The target is a bacterial plasmid pRiA4b Orf3-like domain-containing protein.

Target sequence: MPARTSAASPAIYQLKVTLYDSKPPIWRRIQVPATVTLGQLHRILQVVMGWTDSHLHQFIVGDSYYGIPDPDWAREVKHEQRARLNQVAPQEKAKLIYEYDFGDDWLHDIVVEKIFPPEAGKHYPVCVKGKRACPPEDCGGIWGYASFLEAISDPSHPEHAEMLEWVGGAFDPEAFDVEEVNRQLALLR

Starting minibinder: SEREYEDALYKEFMKVKFYQKQYEELKASGFKDKAAYARLKFNVRKIIAKYGHLNEENRKILEELLQ

Modelled complex:
């Protein structure tokens, strides 16, 4: 039975978020209130992944699409601010797809791992664990990212210096700082 | 599939509006932010490459943003 927001604290959803086709996997495990809207979830995902919210996005749940409807486009896009996580994914093992950047096509598989009561003294949303850095914004999707990593890892690569300069001098594909992510998540509360 | 095709059409439609709005904001500022304009053009070229075959009018609108 889903938690309610008005009379009792909502249940907590533990979500496993995995960047699709990432090898090794780029992923985050997060805990969010069951009652967040998909619009709120979008903002949480941007922070925990490390994206810059500089592109369009959508959610796909079964046959339904969620985002920002446009009056000049079909009724097939449901408004993300009016859809809550516990409405669209009401049980454990439910799945959502989060797509960020319609050009680079960053697909995120989201699986509801657990639904449980909030723990006393704990603040949500929170990131519990994660692995590996977010790909750089605009690097060309999963295969563009693979090409980028090849370039920066080999000093003799023709684009080595250019790609390092482009990304700001250094990039560690294994880096993930859960404490920094949680500091940023606290700003959304 | 039919759903994938409809999704592609939606993405192109939304990107045209998204980049037109950014372009008009840049134009109103006299294109002072050169990095933002370069980034706009880079992303518009990506969308043309990926979706430009779907709708000639939308492709034309996107190509005009590169001028």
């Amino acid at each position: 039975m889903p938690a309610r927001t008005s009379a009792a604290s909502p249940a907590i959803y533990q979500l496993k978020v995995t960047l699709y086709d990432s090898k090794p996997p780029i992923w985050r495990r997060i805990q969010v209130p069951a009652t967040v809207t998909l619009g709120q979830l979008h903002r949480i995902l941007q922070v925990v992944m490390g994206w810059t919210d500089s592109h369009l996005h959508q959610f796909i749940v079964g046959d339904s699409y969620y985002g920002i409807p446009d009056p000049d486009w079909a009724r097939e896009v449901k408004h993300e601010q009016r859809a809550r996580l516990n409405q669209v994914a009401p049980q454990e093992k439910a799945k959502l797809i989060y797509e960020y950047d319609f050009g680079d096509d960053w697909l995120h598989d989201i699986v509801v791992e657990k639904i449980f009561p909030p723990e006393a003294g704990k603040h949500y949303p929170v990131c519990v664990k994660g692995k590996r850095a977010c790909p750089p914004e605009d690097c060309g999707g999963i295969w563009g990212y693979a090409s980028f990593l090849e370039a920066i890892s080999d000093p003799s690569h023709p684009e080595h210096a250019e790609m390092l300069e482009w990304v700001g001098g250094a990039f560690d594909p294994e880096a993930f700082d859960v404490e920094e992510v949680n500091r940023q998540l606290a700003l959304l509360r | 599939s039919e759903r994938e095709y409809e999704d592609a059409l939606y993405k192109e439609f939304m990107k045209v509006k998204f980049y037109q709005k950014q372009y008009e904001e840049l134009k109103a500022s006299g294109f002072k932010d050169k990095a933002a304009y370069a980034r706009l053009k880079f992303n518009v070229r990506k969308i043309i490459a990926k979706y430009g075959h779907l709708n000639e009018e939308n492709r034309k609108i996107l190509e005009e943003l590169l001028q």

Every structure here is a prediction, and every statement about binding is inferred from those predictions, not measured.

Q: The binder's Tyr10, in helix 1, rests against the target's Trp73, Val77 and Phe102. What does Y10M do?

A: Predicted affinity decreases, and the parent (the best design so far) stays. The candidate cannot be placed reliably on the target. Flexible methionine probably fills this hydrophobic patch less well than a ring.

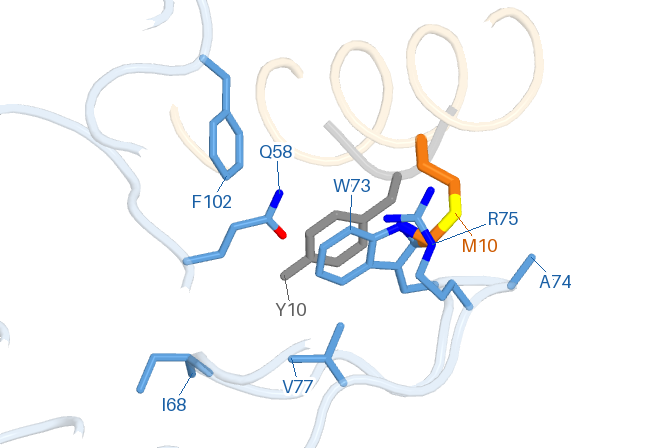
Y10M near the target's Trp73, Val77 and Phe102, with the old side chain gray, the new one orange and target residues blue. Throughout, dashed lines are the polar contacts of just the one model drawn; only those that persist from model to model count as bonds in the text.

Q: The binder's Lys11 forms a salt bridge with the target's Glu99 and lies against Phe102. How does K11E fare?

A: It is strongly disfavored by the calculation and dropped. No dependable binding position emerges, plausibly because charge reversal turns attraction to Glu99 into repulsion.

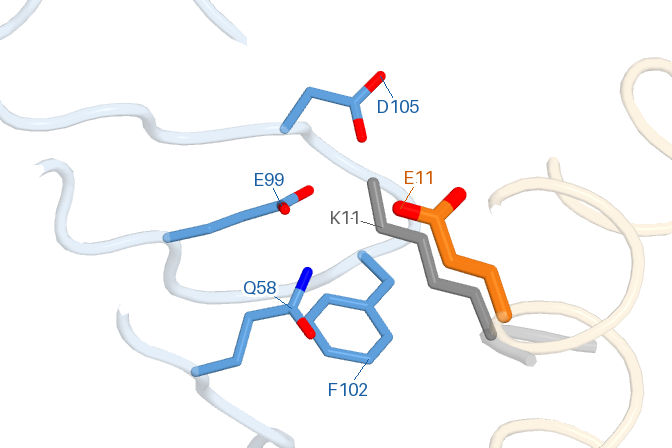
K11E beside the target's Glu99 and Phe102.

Q: Asn58, in the binder's helix 3, makes no lasting target contact. What follows from N58Y?

A: The replacement is predicted to be neutral, so the parent stands. Tyr58 only grazes the target's Trp73, while the binder's Tyr10 loses touch with Phe102.

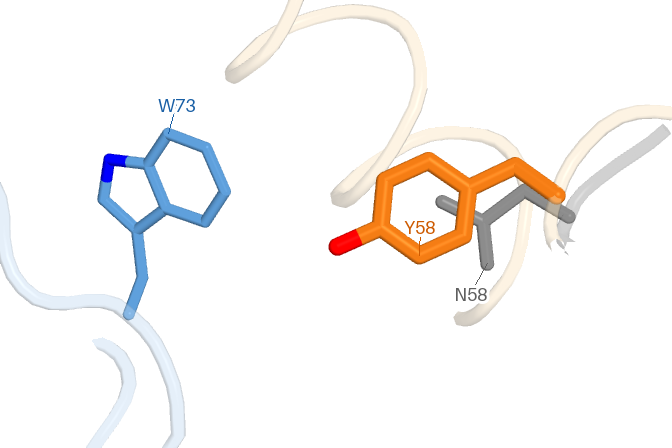
N58Y with the target's Trp73.

Q: In the binder's helix 2, Asn43 just brushes the target's His55 and Asp138. What about the longer amide of N43Q?

A: Predicted affinity hardly moves, and Asn43 stays. Gln43 meets His55 and hydrogen-bonds to Asp138, and the binder's Lys46 reaches Gly103, but added contacts need not bring a net gain.

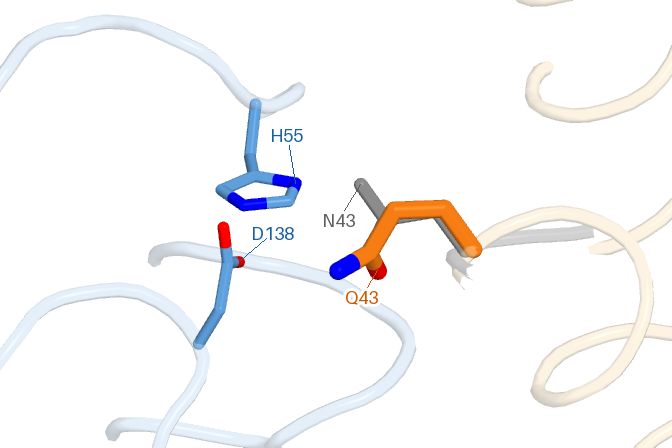
N43Q with the target's His55 and Asp138.

Q: What happens when Y10L puts leucine in place of the binder's ring against the target's Trp73, Val77 and Phe102?

A: The calculation disfavors it, and Tyr10 remains. Again the binding position is uncertain. Taken with methionine, this suggests that hydrophobicity alone cannot substitute for tyrosine's size and shape.

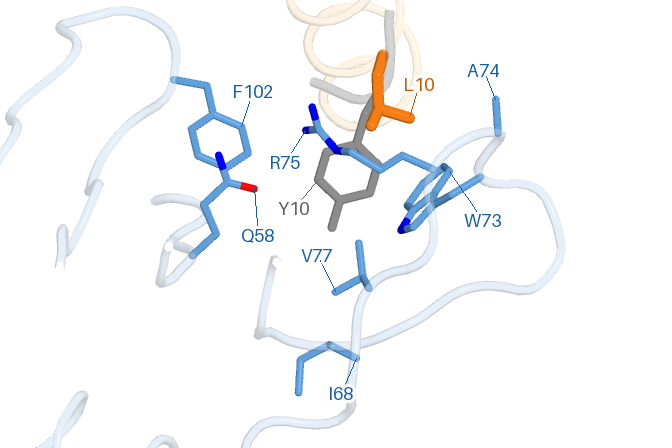
Y10L near the target's Trp73, Val77 and Phe102.

Q: The binder's Asp7 hydrogen-bonds to the target's Gln58 but sits near the like charge of Glu99. What comes of D7Y?

A: It is predicted to be deleterious and is discarded. Tyr7 leans on the target's Tyr65, the Gln58 bond disappears, and the binder's Tyr10 leaves Phe102. Losing a polar partner, or adding bulk, may outweigh any relief from repulsion.

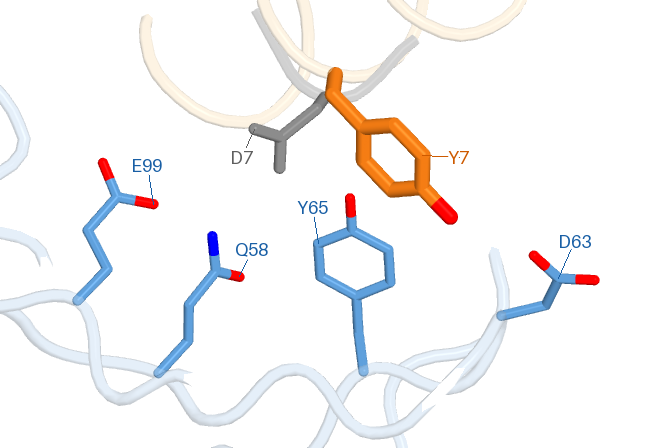
D7Y among the target's Gln58, Tyr65 and Glu99.

Q: Glu12, in the binder's helix 1, has no regular partner on the target. What is the effect of E12F?

A: Predicted affinity increases, making this candidate the parent. Phe12 has no regular partner either, but the binder's Lys15 gains a hydrogen bond to the target's His55, and its Lys46 and Lys50 meet Gly103. The effect seems indirect, perhaps through helix packing or less negative charge facing an acidic target.

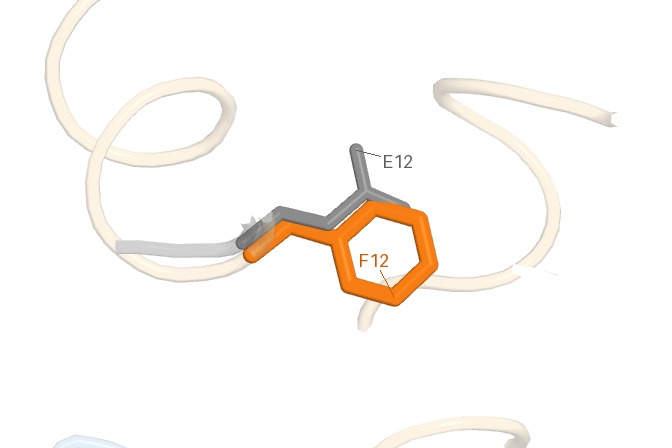
E12F, with no target residue close enough to draw.

Q: The binder's Leu40, in helix 2, also lacks steady target contact. How is L40F received?

A: It is favored by the calculation and joins Phe12 in the parent. Phe40 stays off the interface, while the binder's Asn43 gains a hydrogen bond to the target's Asp138 and its Arg3 loses one to the Gly62 backbone. The larger ring may adjust helix 2, though the contacts do not establish this.

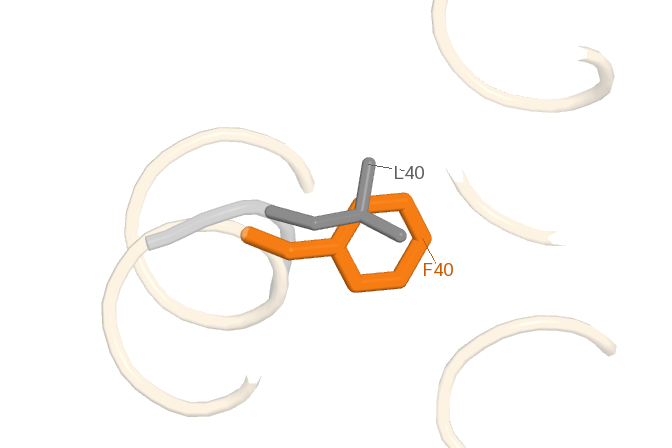
L40F, with no target residue near enough to show.

Q: The binder's Arg39 forms a salt bridge with the target's Asp138. Where does R39K lead?

A: Predicted affinity decreases, so arginine is retained. Lys39 keeps the salt bridge, but the binder's Asn43 loses its bond to Asp138. Arginine's broad guanidinium group may organize this corner better.

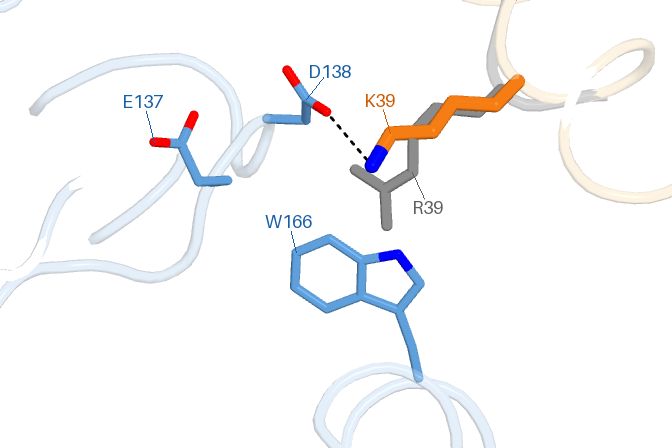
R39K near the target's Glu137, Asp138 and Trp166.

Q: The binder's Lys15 hydrogen-bonds to the target's His55, pairs with Asp101 and touches Phe102. What does K15E bring?

A: A large increase in predicted affinity makes this the new parent. Glu15 gives up the polar links and lies against Leu56 and Phe102. Elsewhere on the binder, Lys46 settles against Asp104, Lys50 hydrogen-bonds to the Phe102 and Gly103 backbone, and Tyr10 leaves Phe102. The gain probably reflects better seating of helix 2 on this target loop.

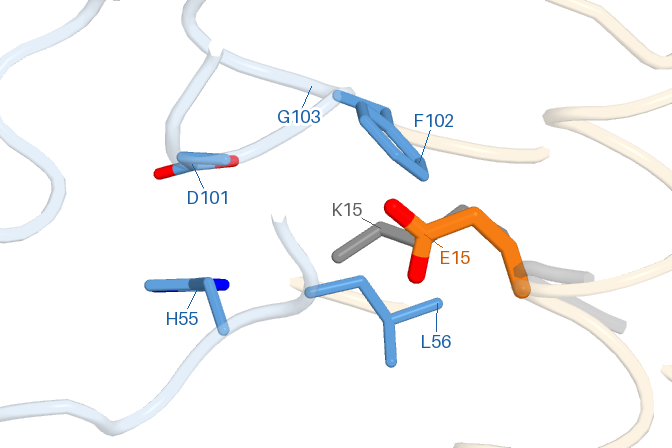
K15E with the target's His55, Leu56, Asp101 and Phe102.

Q: In this parent, the binder's Asn43 only skims the target's His55 and Asp138. What of N43L?

A: The calculation is indifferent, and the parent is unchanged. Leu43 fits more closely against both, but the binder's Lys46 loses its close fit with Asp104, so the effects may cancel.

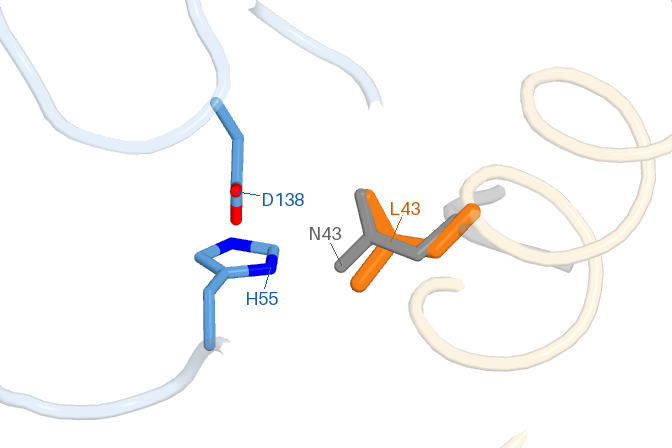
N43L beside the target's His55 and Asp138.

Q: The binder's Glu15 lies against the target's Leu56 and Phe102. What if E15R makes the position positive again?

A: This is predicted to be strongly deleterious and is not kept. Arg15 pairs with Asp101 and touches Phe102, which the binder's Tyr10 also regains. However, the binder's Phe18 leaves His55, and its Lys46 no longer nestles against Gly103 and Asp104. As with lysine, pairing with Asp101 seems to accompany a poorer fit nearby.

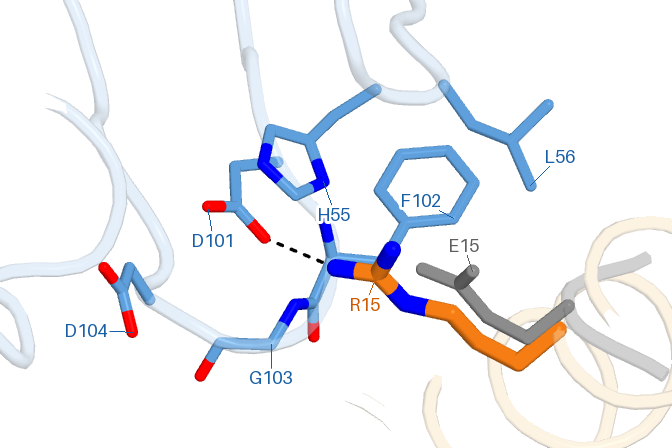
E15R among the target's His55, Leu56, Asp101 and Phe102.

Q: How does E15F, an uncharged ring at the binder position facing the target's Leu56 and Phe102, compare?

A: Predicted affinity decreases sharply, and Glu15 stays. Phe15 touches the same residues, yet the binder's Phe18, Lys46 and Tyr51 lose close packing with His55, Asp104 and Phe102, respectively. Avoiding positive charge is apparently not enough. Glutamate's slimmer shape or negative charge may help its neighbors settle.

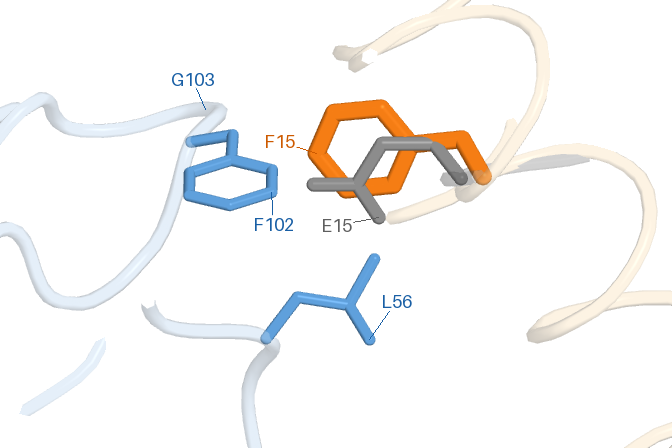
E15F with the target's Leu56, Phe102 and Gly103.

Q: The binder's Met14 rests on the target's Asp70. What does shortening it through M14A do?

A: Predicted affinity is about the same, and the parent is kept. Ala14 makes only glancing contact with Leu56, and the binder's Lys17 loses its close fit with Asp70. Methionine appears to contribute little here.

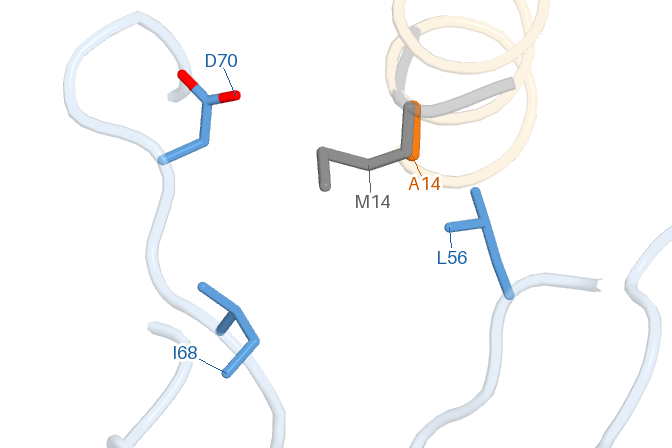
M14A near the target's Leu56, Ile68 and Asp70.

Q: The binder's Phe13 covers the target's Asp70, Asp72 and Trp73. How does F13Q turn out?

A: It is predicted to be neutral and is not adopted. Gln13 keeps only Trp73. The binder's Lys17 loosens against Asp70, while its Arg3 gains a hydrogen bond to the Asp63 backbone. A ring seems optional at this acidic spot.

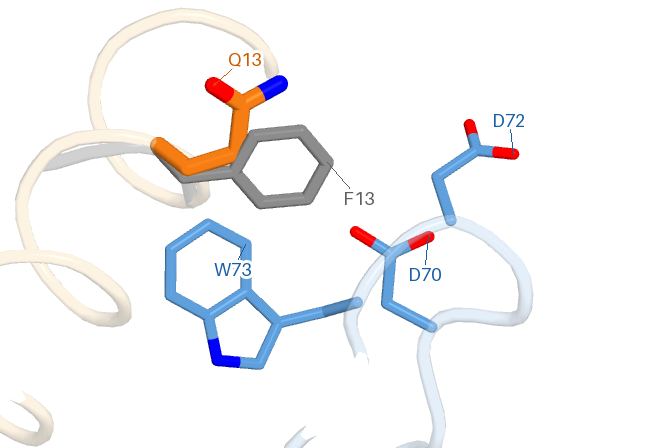
F13Q with the target's Asp70, Asp72 and Trp73.

Q: The binder's Asp7, still near the target's Glu99, now bonds to Gln58 and pairs with Arg75. What results from D7E?

A: The calculation has no clear preference, so Asp7 remains. Glu7 keeps the Arg75 salt bridge and trades Gln58 for a hydrogen bond and packing with Tyr65. Unlike tyrosine, it preserves an acid with polar partners, which may explain the tolerance.

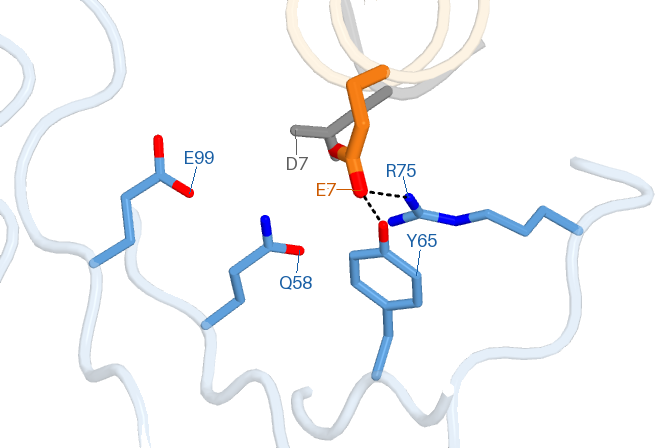
D7E among the target's Gln58, Tyr65, Arg75 and Glu99.

Q: What happens when F13Y adds a hydroxyl to the binder's ring over the target's Asp70, Asp72 and Trp73?

A: Predicted affinity is essentially unchanged, and Phe13 stays. Tyr13 hydrogen-bonds to Asp70 and still touches Trp73, but the binder's Lys17 loses its Asp72 salt bridge and its packing with Asp70, a seemingly even exchange.

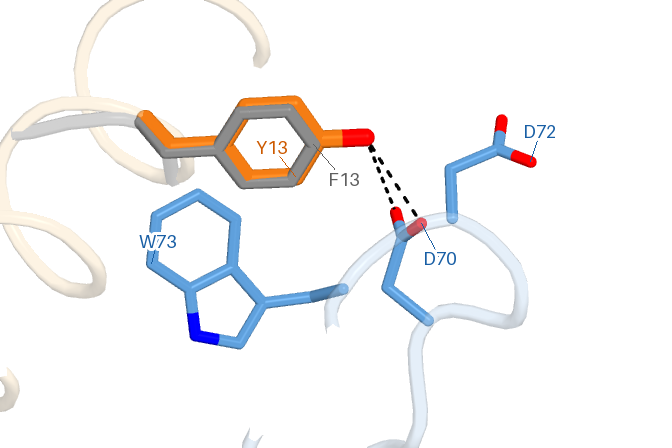
F13Y beside the target's Asp70, Asp72 and Trp73.

The best design overall carries E12F, L40F and K15E. Its interface is modelled with confidence, and its predicted affinity is far above that of the start.

Final sequence: SEREYEDALYKFFMEVKFYQKQYEELKASGFKDKAAYARFKFNVRKIIAKYGHLNEENRKILEELLQ

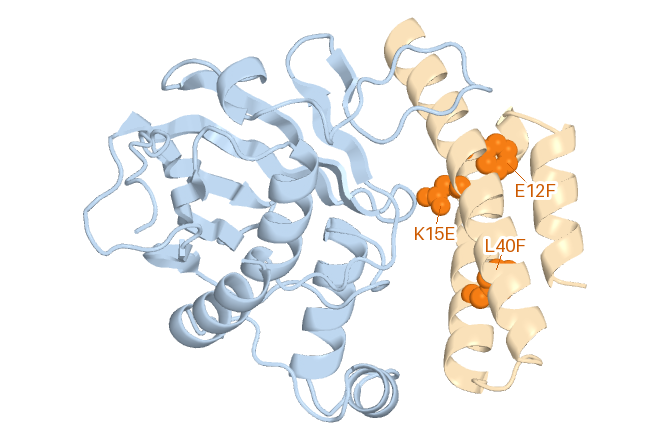
The final complex, with the target pale blue, the binder pale orange and side chains that differ from the start as orange spheres.

On the binder's helix 1, the predictions favor Tyr10 against the target's Trp73 and Val77, Lys11 opposite Glu99, an acid at position 7 near Arg75, and Glu15 beside Leu56 and Phe102. On helix 2, they prefer Arg39 near the target's Asp138. The binder's Lys46, Lys50 and Tyr51 hold the target loop from Phe102 to Asp105, though they were never themselves replaced. Phenylalanines at binder positions 12 and 40 appear to help indirectly, while positions 13, 14, 43 and 58 tolerate the replacements tried without gain.

The calculations argue against methionine or leucine at binder position 10, glutamate at 11, tyrosine at 7, lysine at 39, and a positive charge or phenylalanine at 15. Even on this acidic target, they favor a salt bridge only where the surrounding fit appears to survive.